# Reshaping a minibinder against a protein adenylyltransferase

The target is a protein adenylyltransferase, possibly just one domain of it, and the binder is a helical protein of 85 residues. All structures and binding effects here come from prediction rather than measurement.

Target sequence: MKRLEEIQEILRQKKPILREKFKVKEIGIFGSFVRGEEKDTSDLDILVELERPVGLIKFVGLQNYLSDELGEKVDLVTKSALKPRIKKNILSEVVYI

Starting design: NRIFDLVYNALKEFYKFKGIKNISEEEIKEMAEQFLLDFFKAKGKAKLKKPKEEDFEGIDEDELEEHAKKKFGDDYEELEKFLFQ

Predicted complex (target, then binder):
């Protein structure tokens, strides 16, 4: 299981592909990996903002790409999909790349 | 298989959005197989009974997206608003 800093470095290296192929405007890490509470079964929570809607298939394609590159099970989330009750807490802890 | 994984995980996201929590991974796999069989039938490959790995070569993801839009109709439109608006 990778540490937060290693995940950040991999994402930083992949940023051109994320921008060009997947239309990623902004990407960050949140949840248990940021809080240092991750377990072997923890998903890696990634917050994303896209330049434009890309559809369900391409969204899942991005999630699969990130899981493969990071070697962690990625749970990809958009800002619009954050439940109102938890949105403020998530945005306060997110580590942007 | 990349295409199967795309469809499988797309269906997981769709049912997560619908709030359906009592669906098993095996049921989602079966629905992903049926989704792809229906997709292949629409492309004129109606005699396939179960997709094989070679059947997935050269699949256009935009065509998969359009098939998903047709299949799920208004629910797909709601999901797009949820994810991207």
């Amino acid at each position: 299981m990778k540490r937060l800093e290693e995940i950040q470095e991999i994402l930083r290296q992949k940023k051109p592909i994320l921008r060009e192929k997947f239309k990623v405007k902004e990407i960050g890490i949140f949840g248990s990996f940021v809080r240092g509470e991750e377990k072997d079964t923890s998903d890696l929570d990634i917050l994303v903002e896209l330049e434009r809607p890309v559809g369900l298939i391409k969204f899942v394609g991005l999630q699969n790409y990130l899981s493969d590159e990071l070697g962690e099970k990625v749970d990809l989330v958009t800002k619009s999909a954050l439940k109102p009750r938890i949105k403020k807490n998530i945005l306060s802890e997110v580590v942007y790349i | 298989n990349r295409i199967f994984d795309l469809v499988y995980n797309a269906l997981k996201e769709f049912y997560k959005f619908k709030g359906i929590k009592n669906i098993s991974e095996e049921e989602i796999k079966e629905m992903a197989e049926q989704f792809l069989l229906d997709f292949f039938k629409a492309k004129g490959k109606a005699k396939l009974k179960k997709p094989k790995e070679e059947d997935f070569e050269g699949i256009d993801e935009d065509e998969l997206e359009e098939h998903a839009k047709k299949k799920f109709g208004d629910d797909y439109e709601e999901l797009e608003k949820f994810l991207f608006q």

The binder sits against a largely hydrophobic target helix. From binder helix 1, Leu6 and Glu13 touch target Val60, Ala10 meets target Leu56, Asn9 hydrogen-bonds to target Asn64, and Lys16 pairs with target Asp75. Glu65, in helix 3, hydrogen-bonds to the backbone of target Leu56 and Ile57. Helix 4 brings Tyr76 and Leu79 against target Leu56, and Leu83 and Phe84 against target Phe59.

This design is the first running best. Residues belong to the binder unless marked as the target's.

## Mutant 1

Arginine in place of Glu61, phenylalanine in place of Leu83 and tyrosine in place of Phe84 send computed binding sharply down. No reliable pose emerges. Phe84 normally nestles among target Leu50, Pro53, Val54 and Phe59, where a hydroxyl may fit poorly, but no swap is isolated.

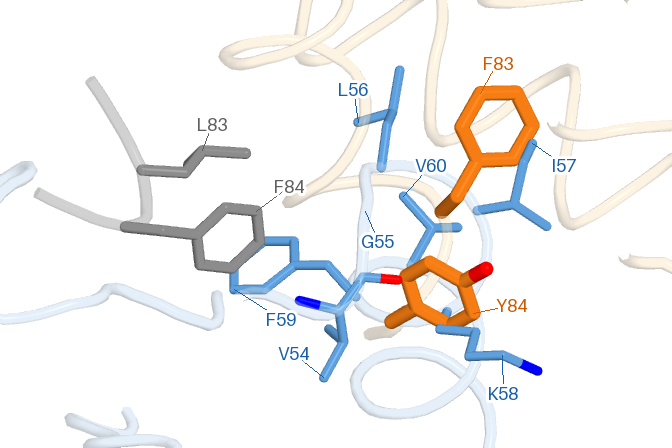
Tyrosine at 84 and phenylalanine at 83, overlaid on the earlier pose near target Val54 to Val60, with old side chains gray, new ones orange and target residues blue. Dashes in these pictures mark polar contacts in a single prediction; some don't hold up in repeat predictions, and the text doesn't count them.

## Mutant 2

With isoleucine in place of both Leu64 and Leu79, predicted affinity falls steeply. The leucines graze target Ile57 and rest on target Leu56, respectively, whereas the mutant's placement is uncertain. Branching nearer the backbone may disturb the helices or their packing.

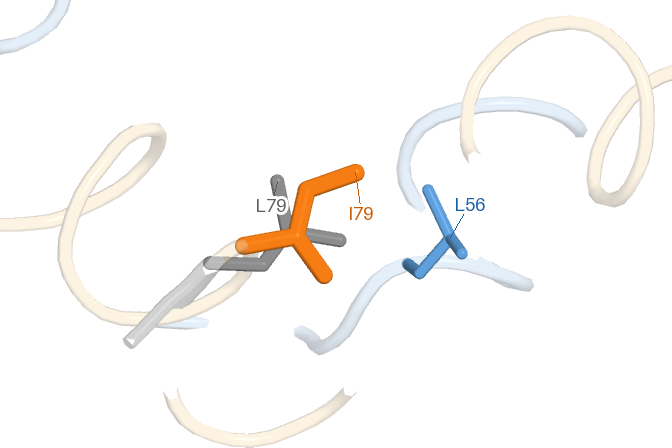
Isoleucine in place of Leu79, beside target Leu56.

## Mutant 3

Aspartate in place of Glu65, with methionine in place of Phe82, is predicted to diminish binding. Asp65 still bonds to the target backbone but stops packing against target Leu56, and position 82 leaves target Ala81. The Asn9 hydrogen bond and Lys16 salt bridge also disappear. Either swap could be responsible.

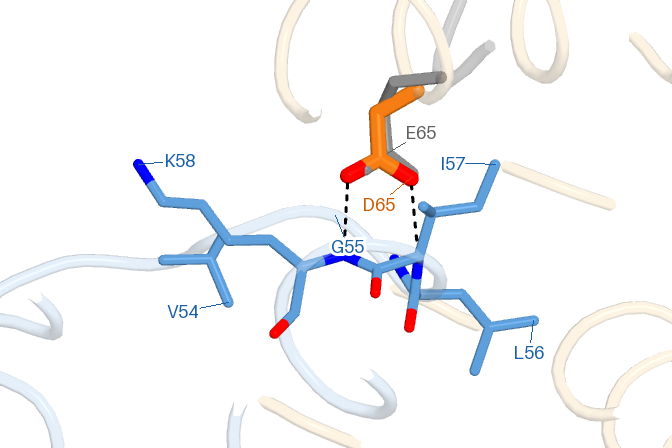
Aspartate in place of Glu65, beside target Gly55 to Lys58.

## Mutant 4

The predicted effect of aspartate in place of Asn9, asparagine in place of Leu79 and tyrosine in place of Phe82 is strongly negative. No dependable complex results. One possible cost is that polar Asn79 offers target Leu56 less hydrophobic cover than leucine does.

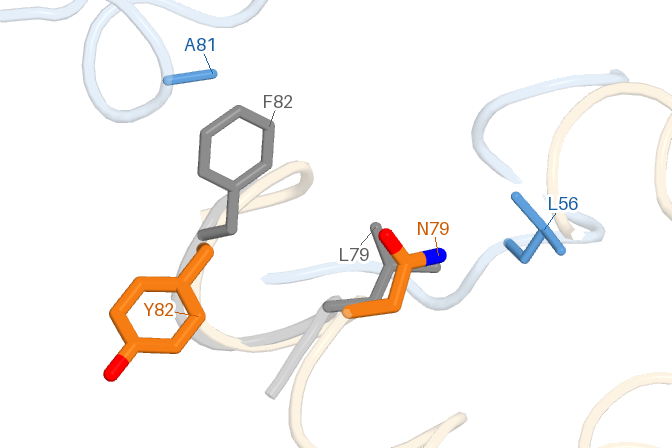
Tyrosine at 82 and asparagine at 79, with target Leu56 and Ala81.

## Mutant 5

With methionine in place of Glu13, glycine in place of Ala46 and serine in place of Glu80, predicted affinity rises sharply. Glu13 puts a charge against target Val60 and near the like-charged target Asp75. Met13 removes that charge and touches both target Phe59 and Val60. Neither Gly46, in a loop, nor Ser80 steadily contacts the target, so methionine is a plausible but unproven cause. All three swaps enter the running best.

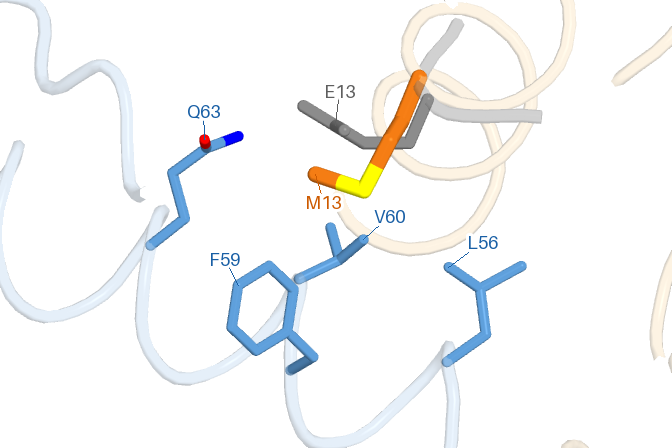
Methionine in place of Glu13, near target Phe59 and Val60.

## Mutant 6

Lysine in place of Glu26 and aspartate in place of Glu77 leave computed binding about level. Neither position, in helices 2 and 4, engages the target before or after. The running best stands.

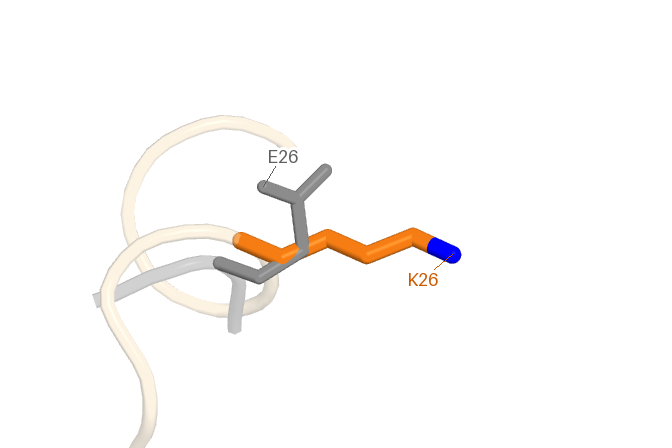
Lysine in place of Glu26, with no target residue close enough to draw.

## Mutant 7

Histidine in place of Met13 makes the design much less likely to bind, by the model. It keeps contact with target Phe59 and hydrogen-bonds to target Gln63, but loses target Val60. A polar bond seems a poor trade for hydrophobic coverage here, and methionine stays.

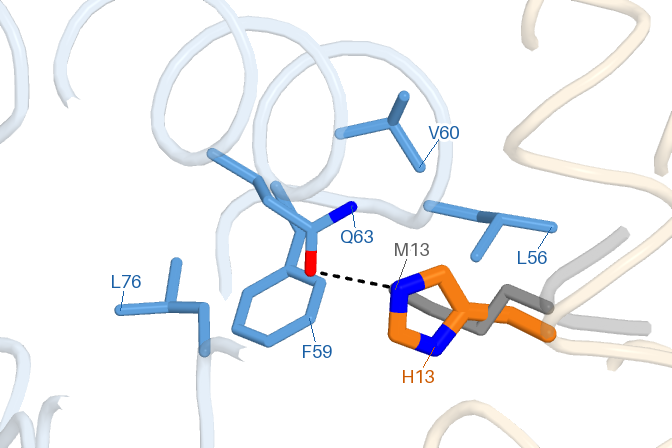
Histidine in place of Met13, near target Phe59, Val60 and Gln63.

## Mutant 8

Isoleucine in place of Phe14 is predicted to boost binding. The phenylalanine has no lasting target contact, while isoleucine reaches target Leu56 from helix 1, suggesting a better-fitting shape. Nearby, Ala68 takes over from Leu64 against target Ile57, and Phe84 loses target Gly55. The swap is carried forward.

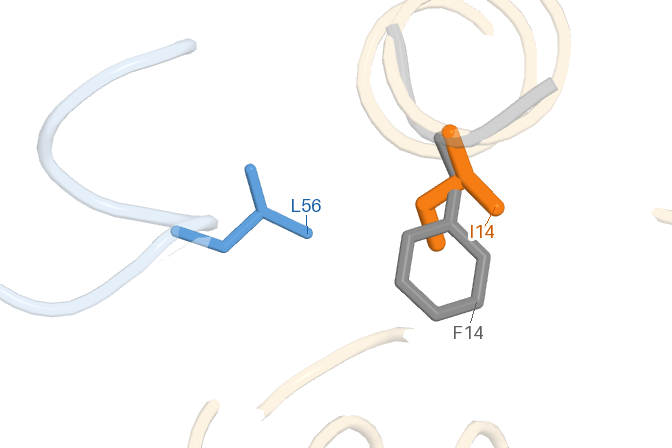
Isoleucine in place of Phe14, beside target Leu56.

## Mutant 9

With alanine in place of Leu6 and tyrosine in place of Phe82, computed binding goes far down. Ala6 only brushes target Val60, which leucine covers, and the Lys16 salt bridge is lost. Tyr82 still touches target Ala81. A new pairing of Glu61 with target Lys58 apparently cannot compensate.

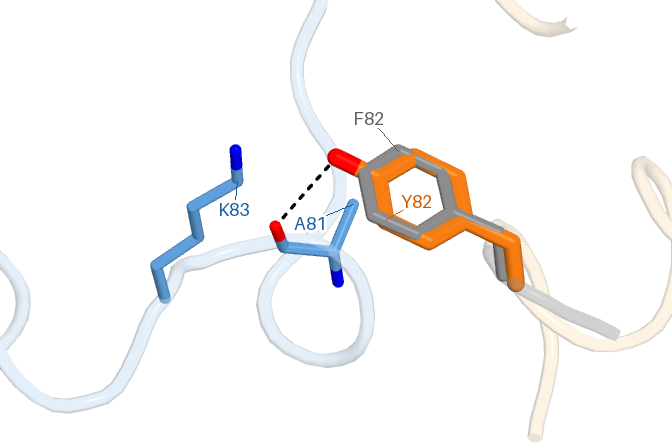
Tyrosine in place of Phe82, near target Ala81 and Lys83.

## Mutant 10

Leucine in place of Ala10 and histidine in place of Phe82 have a positive predicted effect. Where alanine reaches only target Leu56, leucine spans target Leu56, Ile57 and Val60, probably burying more hydrophobic surface, although Ile14 loses its contact. The backbone hydrogen bond at 82 moves from target Ser80 to Ala81. Both swaps join the running best, their shares unresolved.

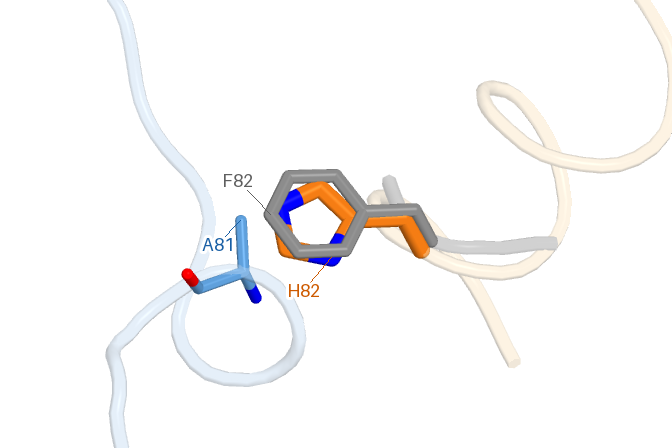
Histidine in place of Phe82, beside target Ala81.

## Mutant 11

This mutant has phenylalanine in place of Met13, serine in place of Tyr76 and asparagine in place of Leu83. Predicted affinity falls heavily, and the binder finds no convincing position. Small polar residues at 76 and 83 may leave target Leu56 and Phe59 exposed.

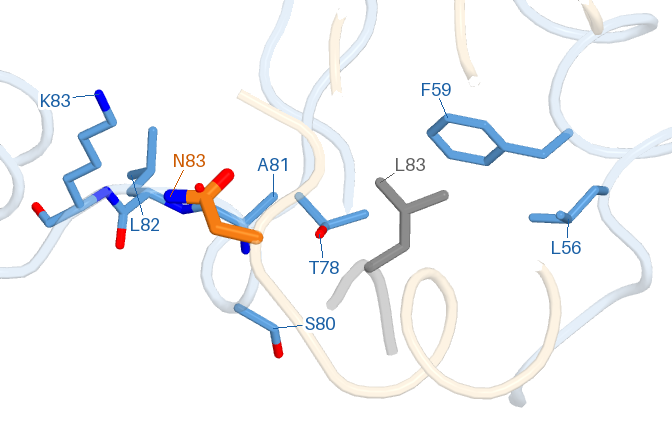
Asparagine in place of Leu83, overlaid on the earlier pose near target Phe59 and Thr78.

## Mutant 12

Computed binding goes down with methionine in place of Leu10, phenylalanine in place of Glu61 and serine in place of His82. Met10 misses target Val60, Ser82 keeps backbone bonding but no packing with target Ala81, and Phe61 finds no steady partner. These losses may outweigh a salt bridge gained between Asp62 and target Lys58.

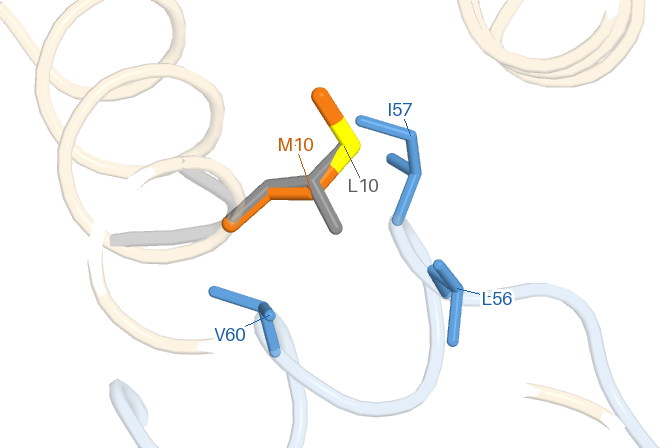
Methionine in place of Leu10, near target Leu56, Ile57 and Val60.

## Mutant 13

Arginine in place of Lys16 and glutamate in place of Lys43 have an essentially neutral predicted effect. Arginine preserves the salt bridge to target Asp75, suggesting that either positive side chain serves, and position 43 lies off the interface. Neither swap is kept.

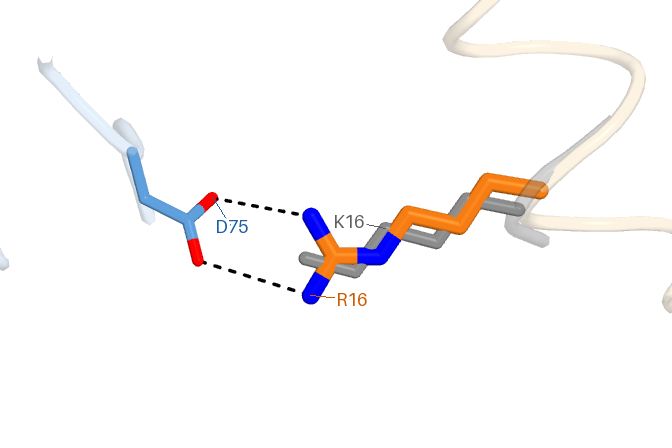
Arginine in place of Lys16, beside target Asp75.

## Mutant 14

With isoleucine in place of Leu64, predicted affinity holds about steady. Both side chains lean on target Ile57, and leucine stays. This points toward position 79 as the trouble in mutant 2, though the surrounding design now differs.

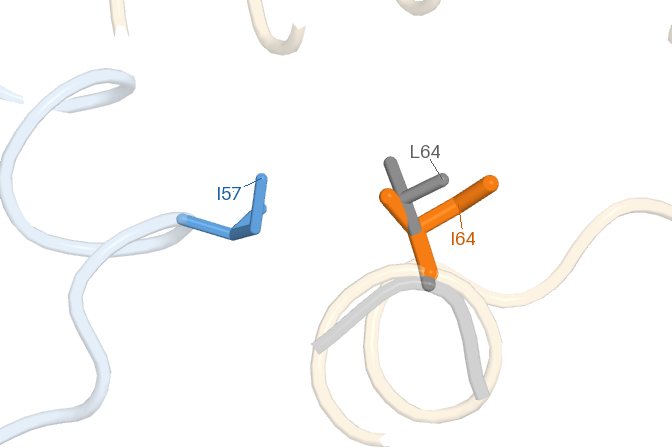
Isoleucine in place of Leu64, beside target Ile57.

## Mutant 15

Proline in place of Asn9 and alanine in place of Phe84 are predicted to diminish binding greatly. Alanine gives up the ring's contacts with target Leu50, Pro53, Val54 and Phe59. Proline trades the bond to target Asn64 for contact with target Val60, which Leu10 and Met13 both lose. An emptied pocket and a strained helix 1 could each contribute.

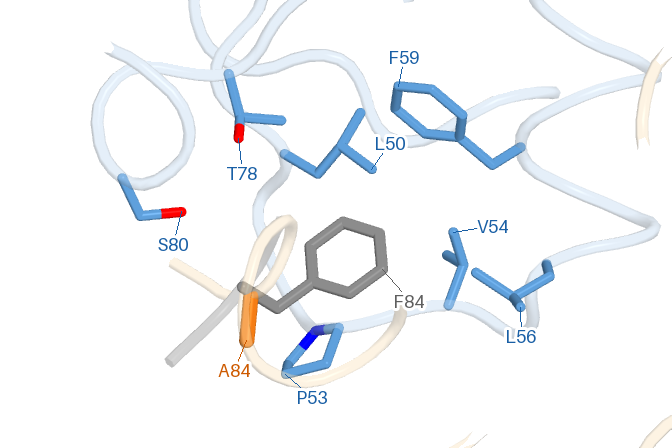
Alanine in place of Phe84, near target Leu50, Pro53, Val54 and Phe59.

## Mutant 16

Given leucine in place of Glu65 and tyrosine in place of Leu79, the design is far less likely to bind, by the model. Its docking is unresolved. Leucine's side chain cannot reproduce glutamate's hydrogen bonds to the target backbone, and tyrosine may crowd target Leu56.

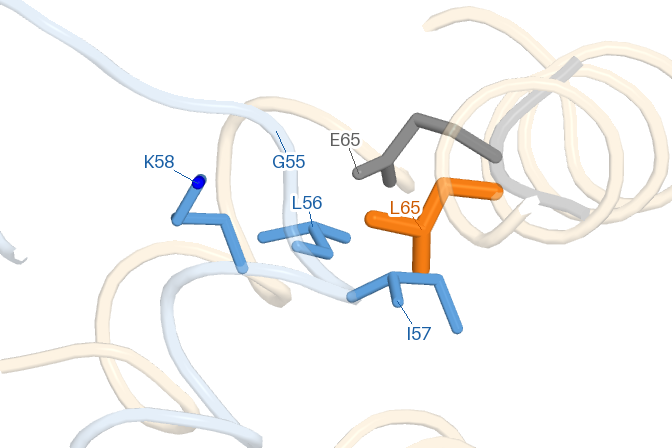
Leucine in place of Glu65, overlaid on the earlier pose near target Gly55 to Lys58.

## Mutant 17

Glutamate in place of Lys43, aspartate in place of Glu65 and arginine in place of Lys71 hardly move computed binding. Asp65 retains backbone bonds to target Leu56 and Ile57 but not Lys58, while the other positions stay off the interface. The shorter acid seems adequate here, so it need not explain mutant 3. The running best is unchanged.

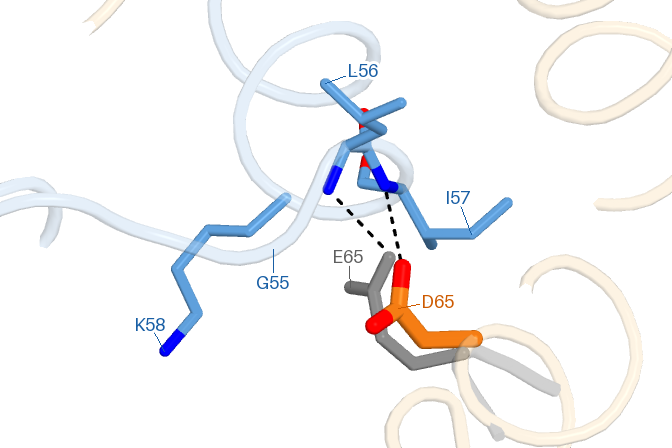
Aspartate in place of Glu65, near target Leu56, Ile57 and Lys58.

## Mutant 18

With tyrosine in place of Met13 and tryptophan in place of both Glu65 and Tyr76, predicted affinity falls sharply. There is no trustworthy pose to inspect. The carboxylate that bonds to the target backbone is gone, and larger rings may overfill the space around target Leu56 and Val60.

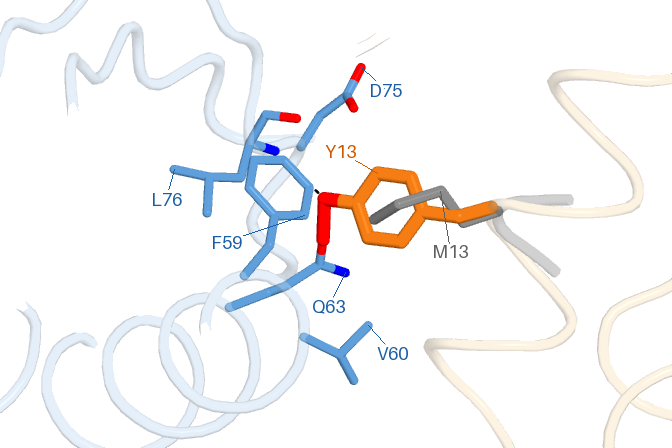
Tyrosine in place of Met13, near target Phe59, Val60 and Asp75.

## What this target wants

The overall best is mutant 10, with predicted affinity far above the start. It carries Leu10, Met13, Ile14, Gly46, Ser80 and His82.

Final design: NRIFDLVYNLLKMIYKFKGIKNISEEEIKEMAEQFLLDFFKAKGKGKLKKPKEEDFEGIDEDELEEHAKKKFGDDYEELSKHLFQ

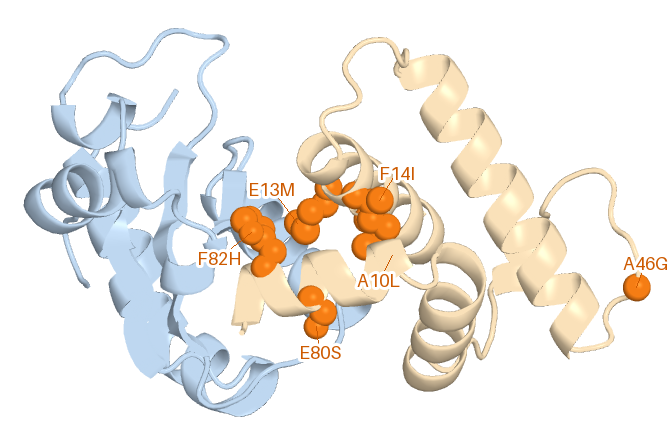
The final complex, with the target pale blue, the binder pale orange and changed side chains as orange spheres.

The predictions favor hydrophobic cover over target Leu56, Ile57, Phe59 and Val60. Leu6, Leu10 and Met13 supply it from helix 1, joined by Leu64, Tyr76, Leu79 and Leu83, while Phe84 fills the neighboring pocket. Single swaps support methionine over histidine at 13 and isoleucine over phenylalanine at 14, although Ile14 ends without direct target contact.

They also favor keeping the polar anchors: an acid at 65, apparently capping the start of the target helix, lysine or arginine at 16 for target Asp75, and Asn9 for target Asn64. Positions 82 and 83 add hydrogen bonds through their backbones.

The predictions disfavor a polar residue at 13 and, on weaker evidence from combined swaps, shrinking Leu6 or Phe84, replacing Leu79, putting proline in helix 1 or removing the acid at 65.